# Reshaping a minibinder for a CdiI immunity protein

The surface covered by this binder was a patchwork of helices and loops, with two tyrosines and an alanine, a polar loop running through histidine, glutamine and aspartate, and further acidic side chains nearby. It belongs to a CdiI immunity protein domain-containing protein from Actinomycetes. Every structure and binding outcome here was computed, and none was measured in an experiment.

Target sequence: MDMEKIQYLAQAYFHQDYDLEAEEPIQILTEFRDGEPPEVVEELRGAMERVLSSGVCEEELAALWLDRAGACYDPRQDGIEMSVWFRQMIDALV

Starting minibinder, 83 residues: SLEEFRAKAQRVRKGELPSDEEAVEFFIAALREAYDGRDRMSPEDRDHFKDLARASTQFINHRLPAPEEVHDRLRALLAEVLQ

Co-folded model of the target and the binder:
């Protein structure tokens, strides 16, 4: 349930070509917010909030985002901790 | 080619087609064309093409309303591509 919209974001938006349209990866969240129905945006935001509040460690967040959700962007390449990335995504959806 | 397919997929995502149904039909044609030319792709490019095809189809199925028969045609073509 909580993974469905995170997987959709990761696979449909953070595919292998994610960096061709956005100068910064976080801009992709703005595109998602602006283009998806408000219900979908809120469902995604809520799911990410619940993941962060569950207290999972950095390695578990990375596995969730990269392996389970299938995103092709690893924020750690930019020196961004996974928990910070999740917070940035949540904040971009407001 | 992969680059041509990428450009066409981006047009669909940007809403540069006259209607949602036309965008889905445009994408189906683009996907078919790229798939038919797959023998000229390196293994890495074929993997990349499949990833982009899957990603674009998910986007289209969630955001672009079209008659169910059109979405069925897209799903069937994607299944063929991913075999």
């Amino acid at each position: 349930m909580d993974m469905e919209k995170i997987q959709y974001l990761a696979q449909a938006y953070f595919h292998q070509d994610y960096d061709l349209e956005a100068e910064e990866p976080i801009q992709i969240l703005t595109e998602f917010r602006d283009g998806e129905p408000p219900e979908v945006v809120e469902e995604l935001r809520g799911a990410m909030e619940r993941v962060l509040s569950s207290g999972v460690c950095e390695e578990e967040l990375a596995a969730l985002w990269l392996d389970r959700a299938g995103a092709c962007y690893d924020p750690r390449q930019d020196g961004i901790e996974m928990s910070v990335w999740f917070r940035q995504m949540i904040d971009a959806l407001v | 080619s992969l680059e041509e397919f990428r450009a066409k997929a981006q047009r669909v995502r940007k809403g540069e087609l006259p209607s949602d149904e036309e965008a889905v039909e445009f994408f189906i044609a683009a996907l078919r064309e790229a798939y038919d030319g797959r023998d000229r792709m390196s293994p890495e490019d074929r993997d990349h093409f499949k990833d982009l095809a899957r990603a674009s189809t998910q986007f289209i199925n969630h955001r672009l309303p079209a008659p169910e028969e059109v979405h069925d045609r897209l799903r069937a073509l994607l299944a063929e591509v991913l075999q």

The binder met the target with two helices. On helix 1, R6 formed a salt bridge with target D17, Q10 and K14 engaged target E21, and R13 hydrogen-bonded to the backbone of target A12. On helix 3, H48 and D51 held the target loop around Q16, while A55, Q58, F59 and H62 covered target Y8, Q11, A12, Y13 and H15. Binder R63 reached target Y13, G35 and E36.

Each mutant was made from the best design so far, called the template, and compared with it.

## R6H

Replacing binder R6 with histidine was predicted to destabilize the complex. The arginine had paired with target D17 and rested against L20. Histidine kept the L20 contact and found a hydrogen bond to target E21, while binder H48 gained one to target Q16. Those additions apparently did not repay the loss of a salt bridge on this acidic surface, and R6 stayed.

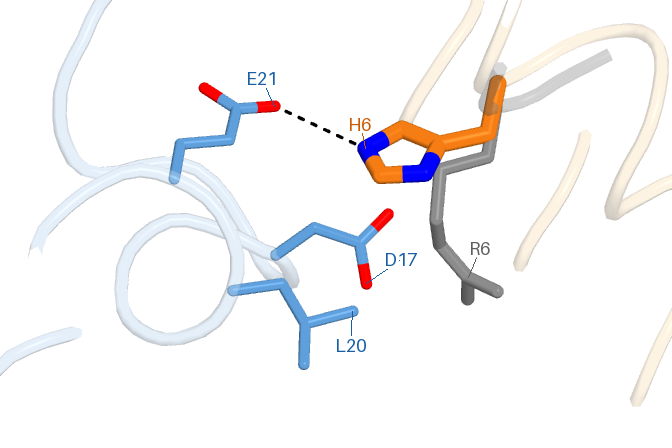
R6H is shown with the old side chain in gray, the new one in orange, and target D17, L20 and E21 in blue. Here and below, any dashes link polar atoms that lie close in one sampled model; the text goes by what most predictions agree on, which may be fewer bonds.

## H48D

With H48D, in helix 3, computed binding went down sharply. The histidine had lain against target Q16 and D17 and hydrogen-bonded to D17, but the mutant could not be placed reliably on the target. A likely cause is that aspartate brought a negative charge next to another carboxylate, with no hydrogen to donate to it. The template kept H48.

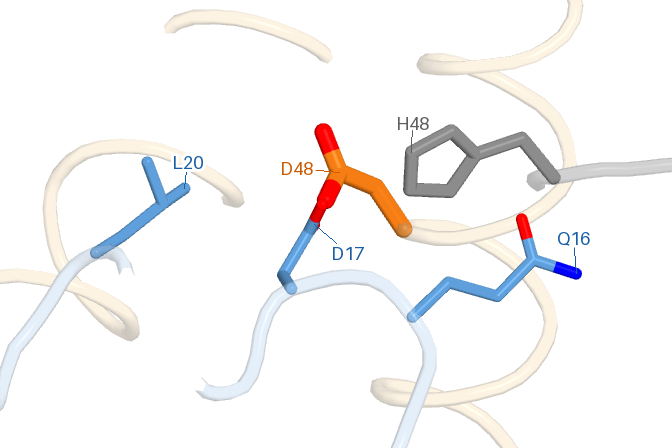
H48D is overlaid on the template's pose, beside target Q16, D17 and L20.

## H48Q

Glutamine at the same position, H48Q, was far inferior by the score. No trustworthy binding arrangement emerged to replace the histidine's hold on target Q16 and D17. Glutamine is neutral and can donate hydrogen bonds, so charge repulsion cannot explain both results at this position. The flat, fairly rigid histidine ring may itself have mattered, and it was retained.

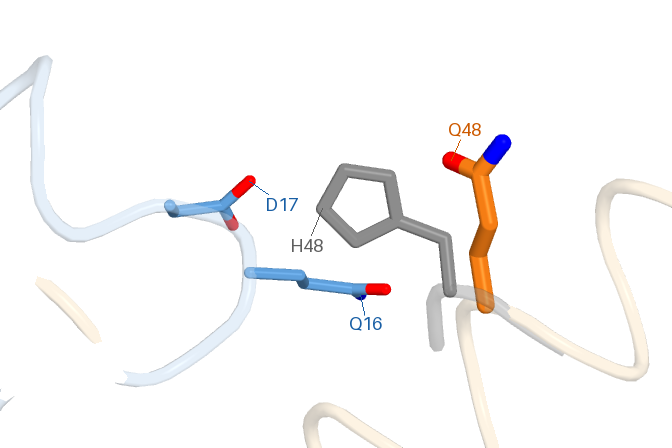
H48Q appears with target Q16 and D17.

## R63Y

The helix 3 substitution R63Y was expected to reduce affinity greatly. Arginine had hydrogen-bonded to target Y13 and the backbone of G35, while lying along G35 and E36. With tyrosine, the binder's position became uncertain. A stiff, neutral ring probably could not stand in for a flexible cation with several hydrogen-bond donors, and the mutant was dropped.

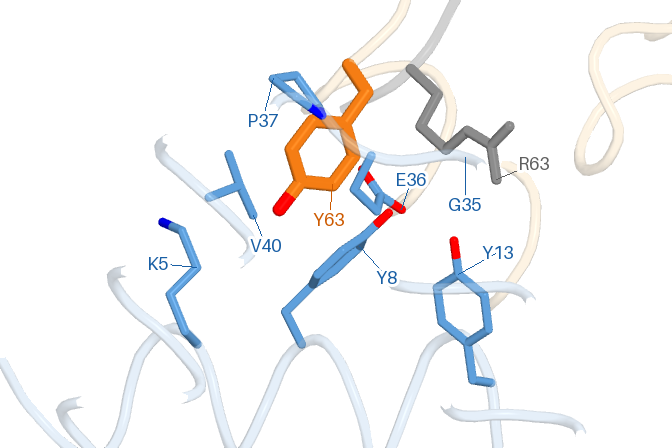
R63Y is drawn among target K5, Y8, Y13, G35, E36, P37 and V40.

## R13L

Leucine in place of binder R13, in helix 1, was predicted to destabilize the complex severely. The arginine had made a hydrogen bond to the backbone of target A12, which a leucine side chain cannot do, and the mutant had no well-defined docking. That modest-looking contact, or the charge that came with it, may have helped to seat the helix. R13 remained.

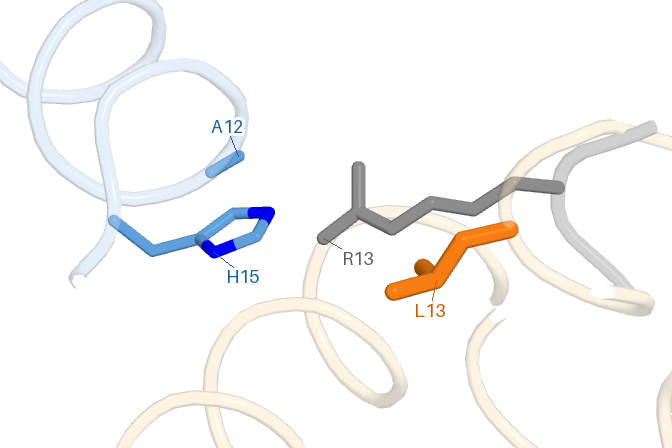
R13L is superimposed on the template's pose, with target A12 and H15.

## A55E

Computed binding fell steeply with A55E. This alanine, in the middle of helix 3, had nestled against target A12 and H15, whereas the glutamate mutant yielded no dependable model of the complex. A methyl group lets two surfaces approach closely, and a long, charged side chain probably lacked both room and water there. The template was unchanged.

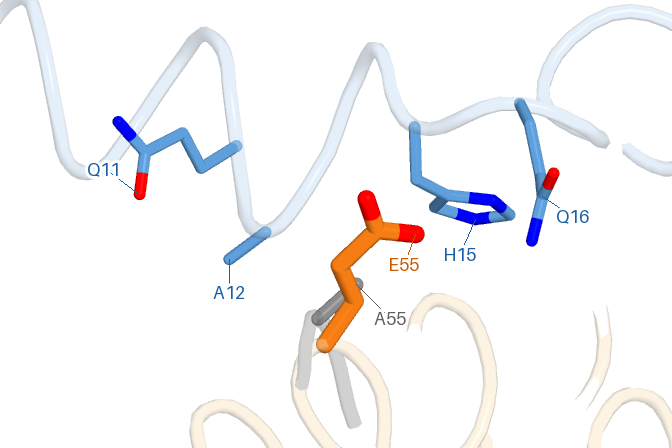
A55E is shown alongside target Q11, A12, H15 and Q16.

## D51K

The charge reversal D51K, in helix 3, was inferior by the score. Aspartate had sat against target Q16 and hydrogen-bonded to its backbone, while lysine only grazed that residue. Farther along the helix, binder H62 gained a hydrogen bond to target Y8 and a contact with V40. These seemingly did not offset the looser grip on the loop, so D51 was kept.

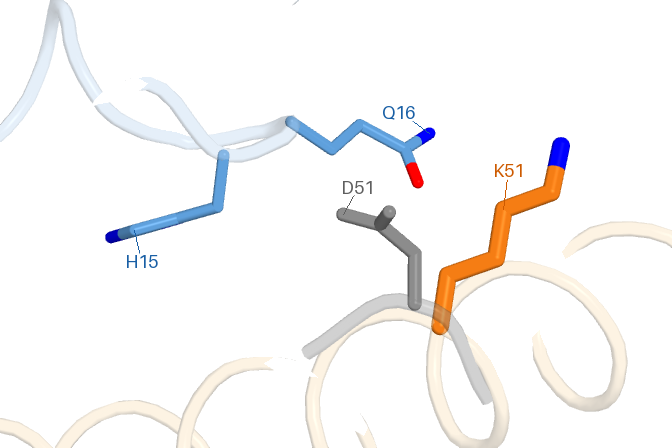
D51K appears next to target H15 and Q16.

## Q58S

Shortening binder Q58 to serine left computed binding about the same. From helix 3, glutamine had leaned on target Y8 and Q11 and hydrogen-bonded to Q11. Serine made only glancing contact with target Y8 and A12. This suggests that the glutamine's interactions brought little net benefit, as can happen when water is an equally good partner. The substitution was not adopted.

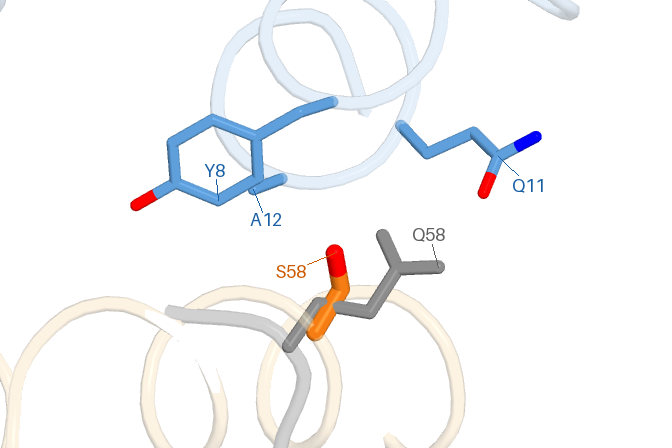
Q58S is drawn with target Y8, Q11 and A12.

## A55N

Asparagine at binder position 55, A55N, was expected to reduce affinity. Where alanine had touched target A12 and H15, asparagine touched Q11 and H15. Contacts also disappeared elsewhere: binder R6 no longer rested on target L20, H48 lost its packing against target D17, and D51 lost its hydrogen bond to the target Q16 backbone. As with glutamate, the extra bulk may have kept the binder from settling into place. Alanine stayed.

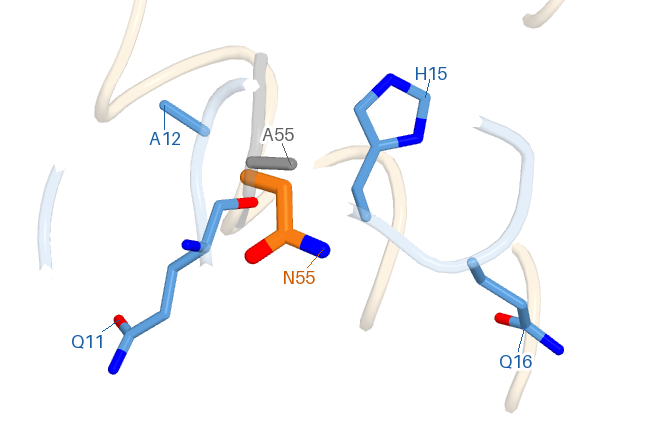
A55N is shown among target Q11, A12, H15 and Q16.

## A76S

A76S, in helix 4, was superior by the score. Neither alanine nor serine had a lasting contact with the target, so the interface offered no explanation. A small polar group might influence the binder's own fold or surface, but that is conjecture. This mutant became the template.

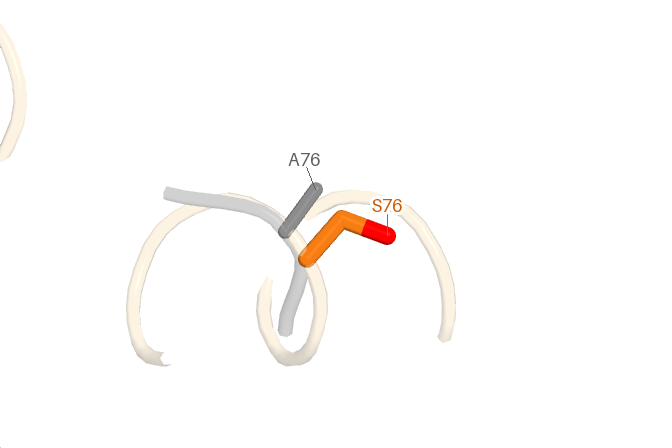
A76S is shown with no target residue near enough to draw.

## R13Y

On the new template, R13Y sent computed binding far down. Like the arginine before it, the binder's tyrosine hydrogen-bonded to the backbone of target A12, and it also packed against that residue. The contacts alone therefore did not explain the drop. Since leucine and tyrosine both removed a positive charge, the position may depend on a long cation facing an acidic target. Arginine was kept.

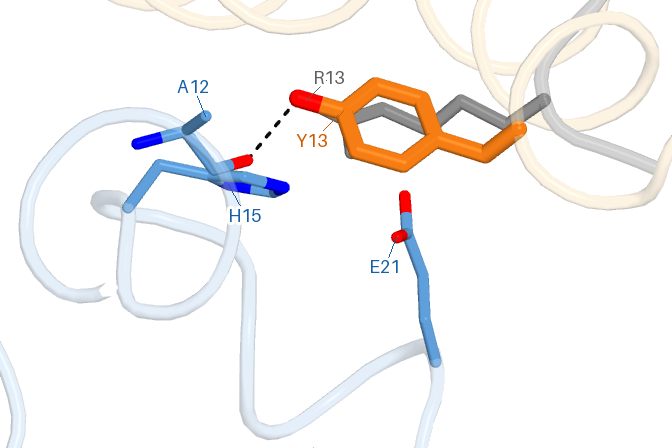
Binder R13Y appears with target A12, H15 and E21.

## P43E

Exchanging binder P43 for glutamate was predicted to stabilize the complex. Neither residue, near the start of helix 3, engaged the target consistently. Relative to the template, binder A55 gained packing against target A12, while R6 and H48 lost packing against target D17. Replacing proline may have subtly shifted the helix, though these changes did not clearly account for the gain. P43E joined A76S in the template.

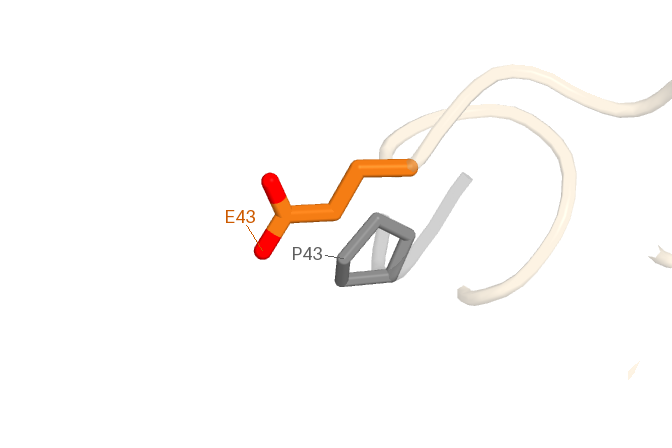
P43E is pictured without target residues, none being close enough.

## D51S

The D51S mutant was inferior by the score, and by a wide margin. The template's aspartate had bonded to the backbone of target Q16, but with serine no convincing bound position was found. Both a long cation and a small neutral group had now fared worse here, which points to the carboxylate as a well-placed hydrogen-bond acceptor for the loop. Why serine cost more than lysine was unclear. D51 stayed.

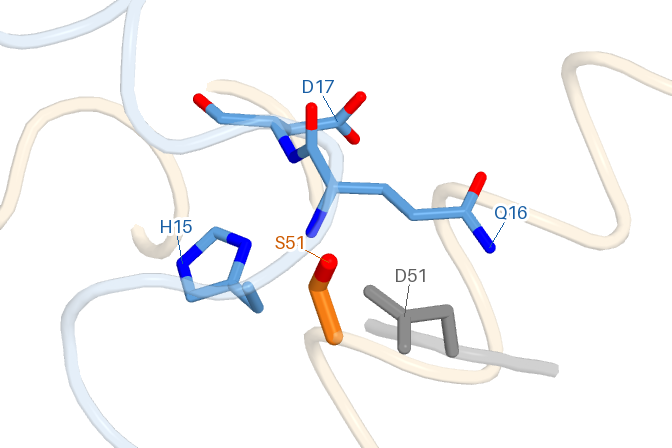
D51S is laid over the template's pose, near target H15, Q16 and D17.

## R38L

R38L, in helix 2, was expected to reduce affinity substantially. Neither side chain stayed in touch with the target, leaving the result unexplained by contacts. The arginine might have supported the binder's fold or its overall charge balance, and the template retained it.

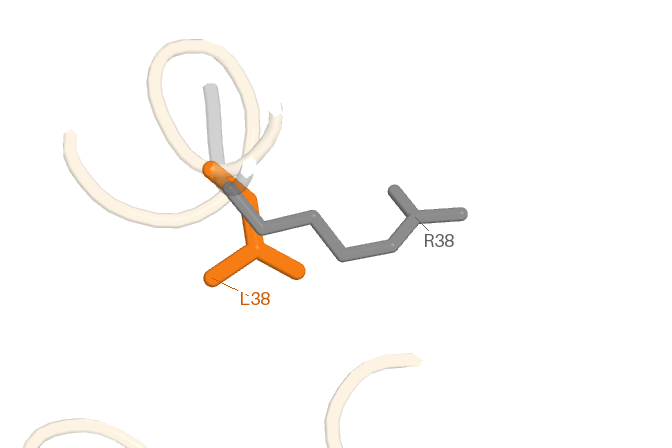
R38L is shown with no target residue within drawing range.

## Q58I

With isoleucine at binder position 58, Q58I, computed binding went up. In this template, glutamine had touched and hydrogen-bonded to target Q11. Isoleucine gave up the bond and fitted against target Y8, Q11 and A12. Together with the neutral serine result, this suggests that the hydrogen bond was dispensable and that covering the tyrosine ring and alanine methyl with a nonpolar group was worth more. Q58I was carried forward.

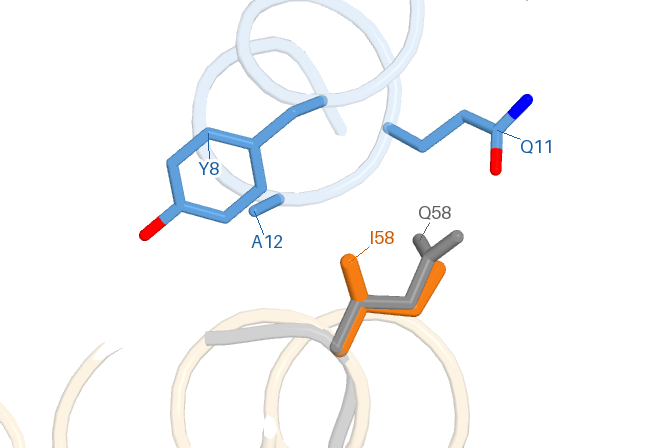
Q58I appears beside target Y8, Q11 and A12.

## R40Q

The helix 2 substitution R40Q was predicted to leave the complex about as stable as before. Neither arginine nor glutamine made a persistent target contact. Unlike nearby R38L, this substitution removed a positive charge at no evident cost, so net charge alone probably did not explain that earlier loss. The template kept R40.

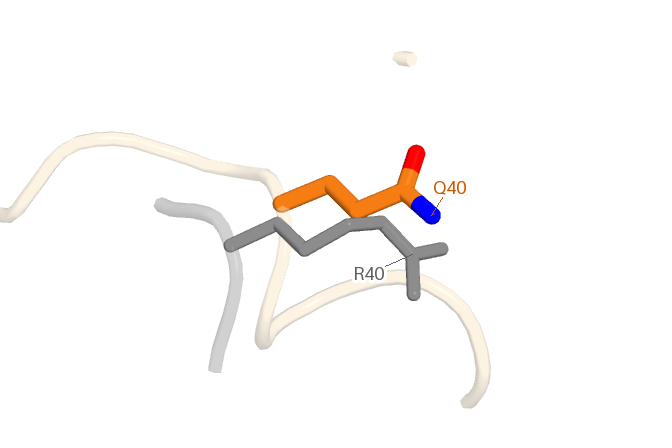
R40Q is pictured with the target too distant to draw.

## The design with P43E/Q58I/A76S

The best design carried P43E/Q58I/A76S. It was far superior to the starting binder by the score, and its interface was predicted with confidence.

Final sequence: SLEEFRAKAQRVRKGELPSDEEAVEFFIAALREAYDGRDRMSEEDRDHFKDLARASTIFINHRLPAPEEVHDRLRSLLAEVLQ

Most of the original contacts persisted. In the final model, binder D47 and H48 also hydrogen-bonded to target Q16, and R63 formed a salt bridge with target E36, while the bridge between binder K14 and target E21 was absent.

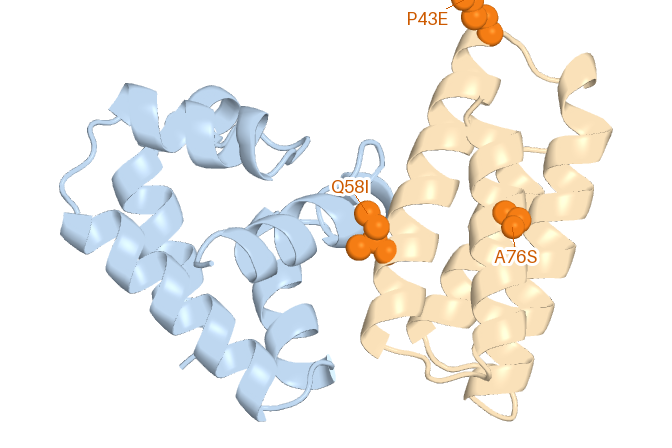
The whole final complex is shown with the target in pale blue, the binder in pale orange, and the side chains of P43E/Q58I/A76S as orange spheres.

## What this target wants from a binder

The predictions favored specific polar partners around a closely fitting nonpolar center. Arginine was preferred at binder positions 6, 13 and 63, facing target D17, the A12 backbone and the patch of Y13, G35 and E36, respectively. The target loop at Q16 and D17 was best served by histidine at binder position 48 and aspartate at 51. In the center, the models favored a tiny side chain at 55 and a branched hydrophobic one at 58. Binder Q10, F59 and H62 also lined the interface, but were never varied.

The predictions argued against replacing the interface arginines with neutral residues, exchanging H48 or D51 even for other polar groups, and crowding position 55. Away from the interface, they favored E43 and S76 and disfavored leucine at 38, for reasons the contacts did not reveal.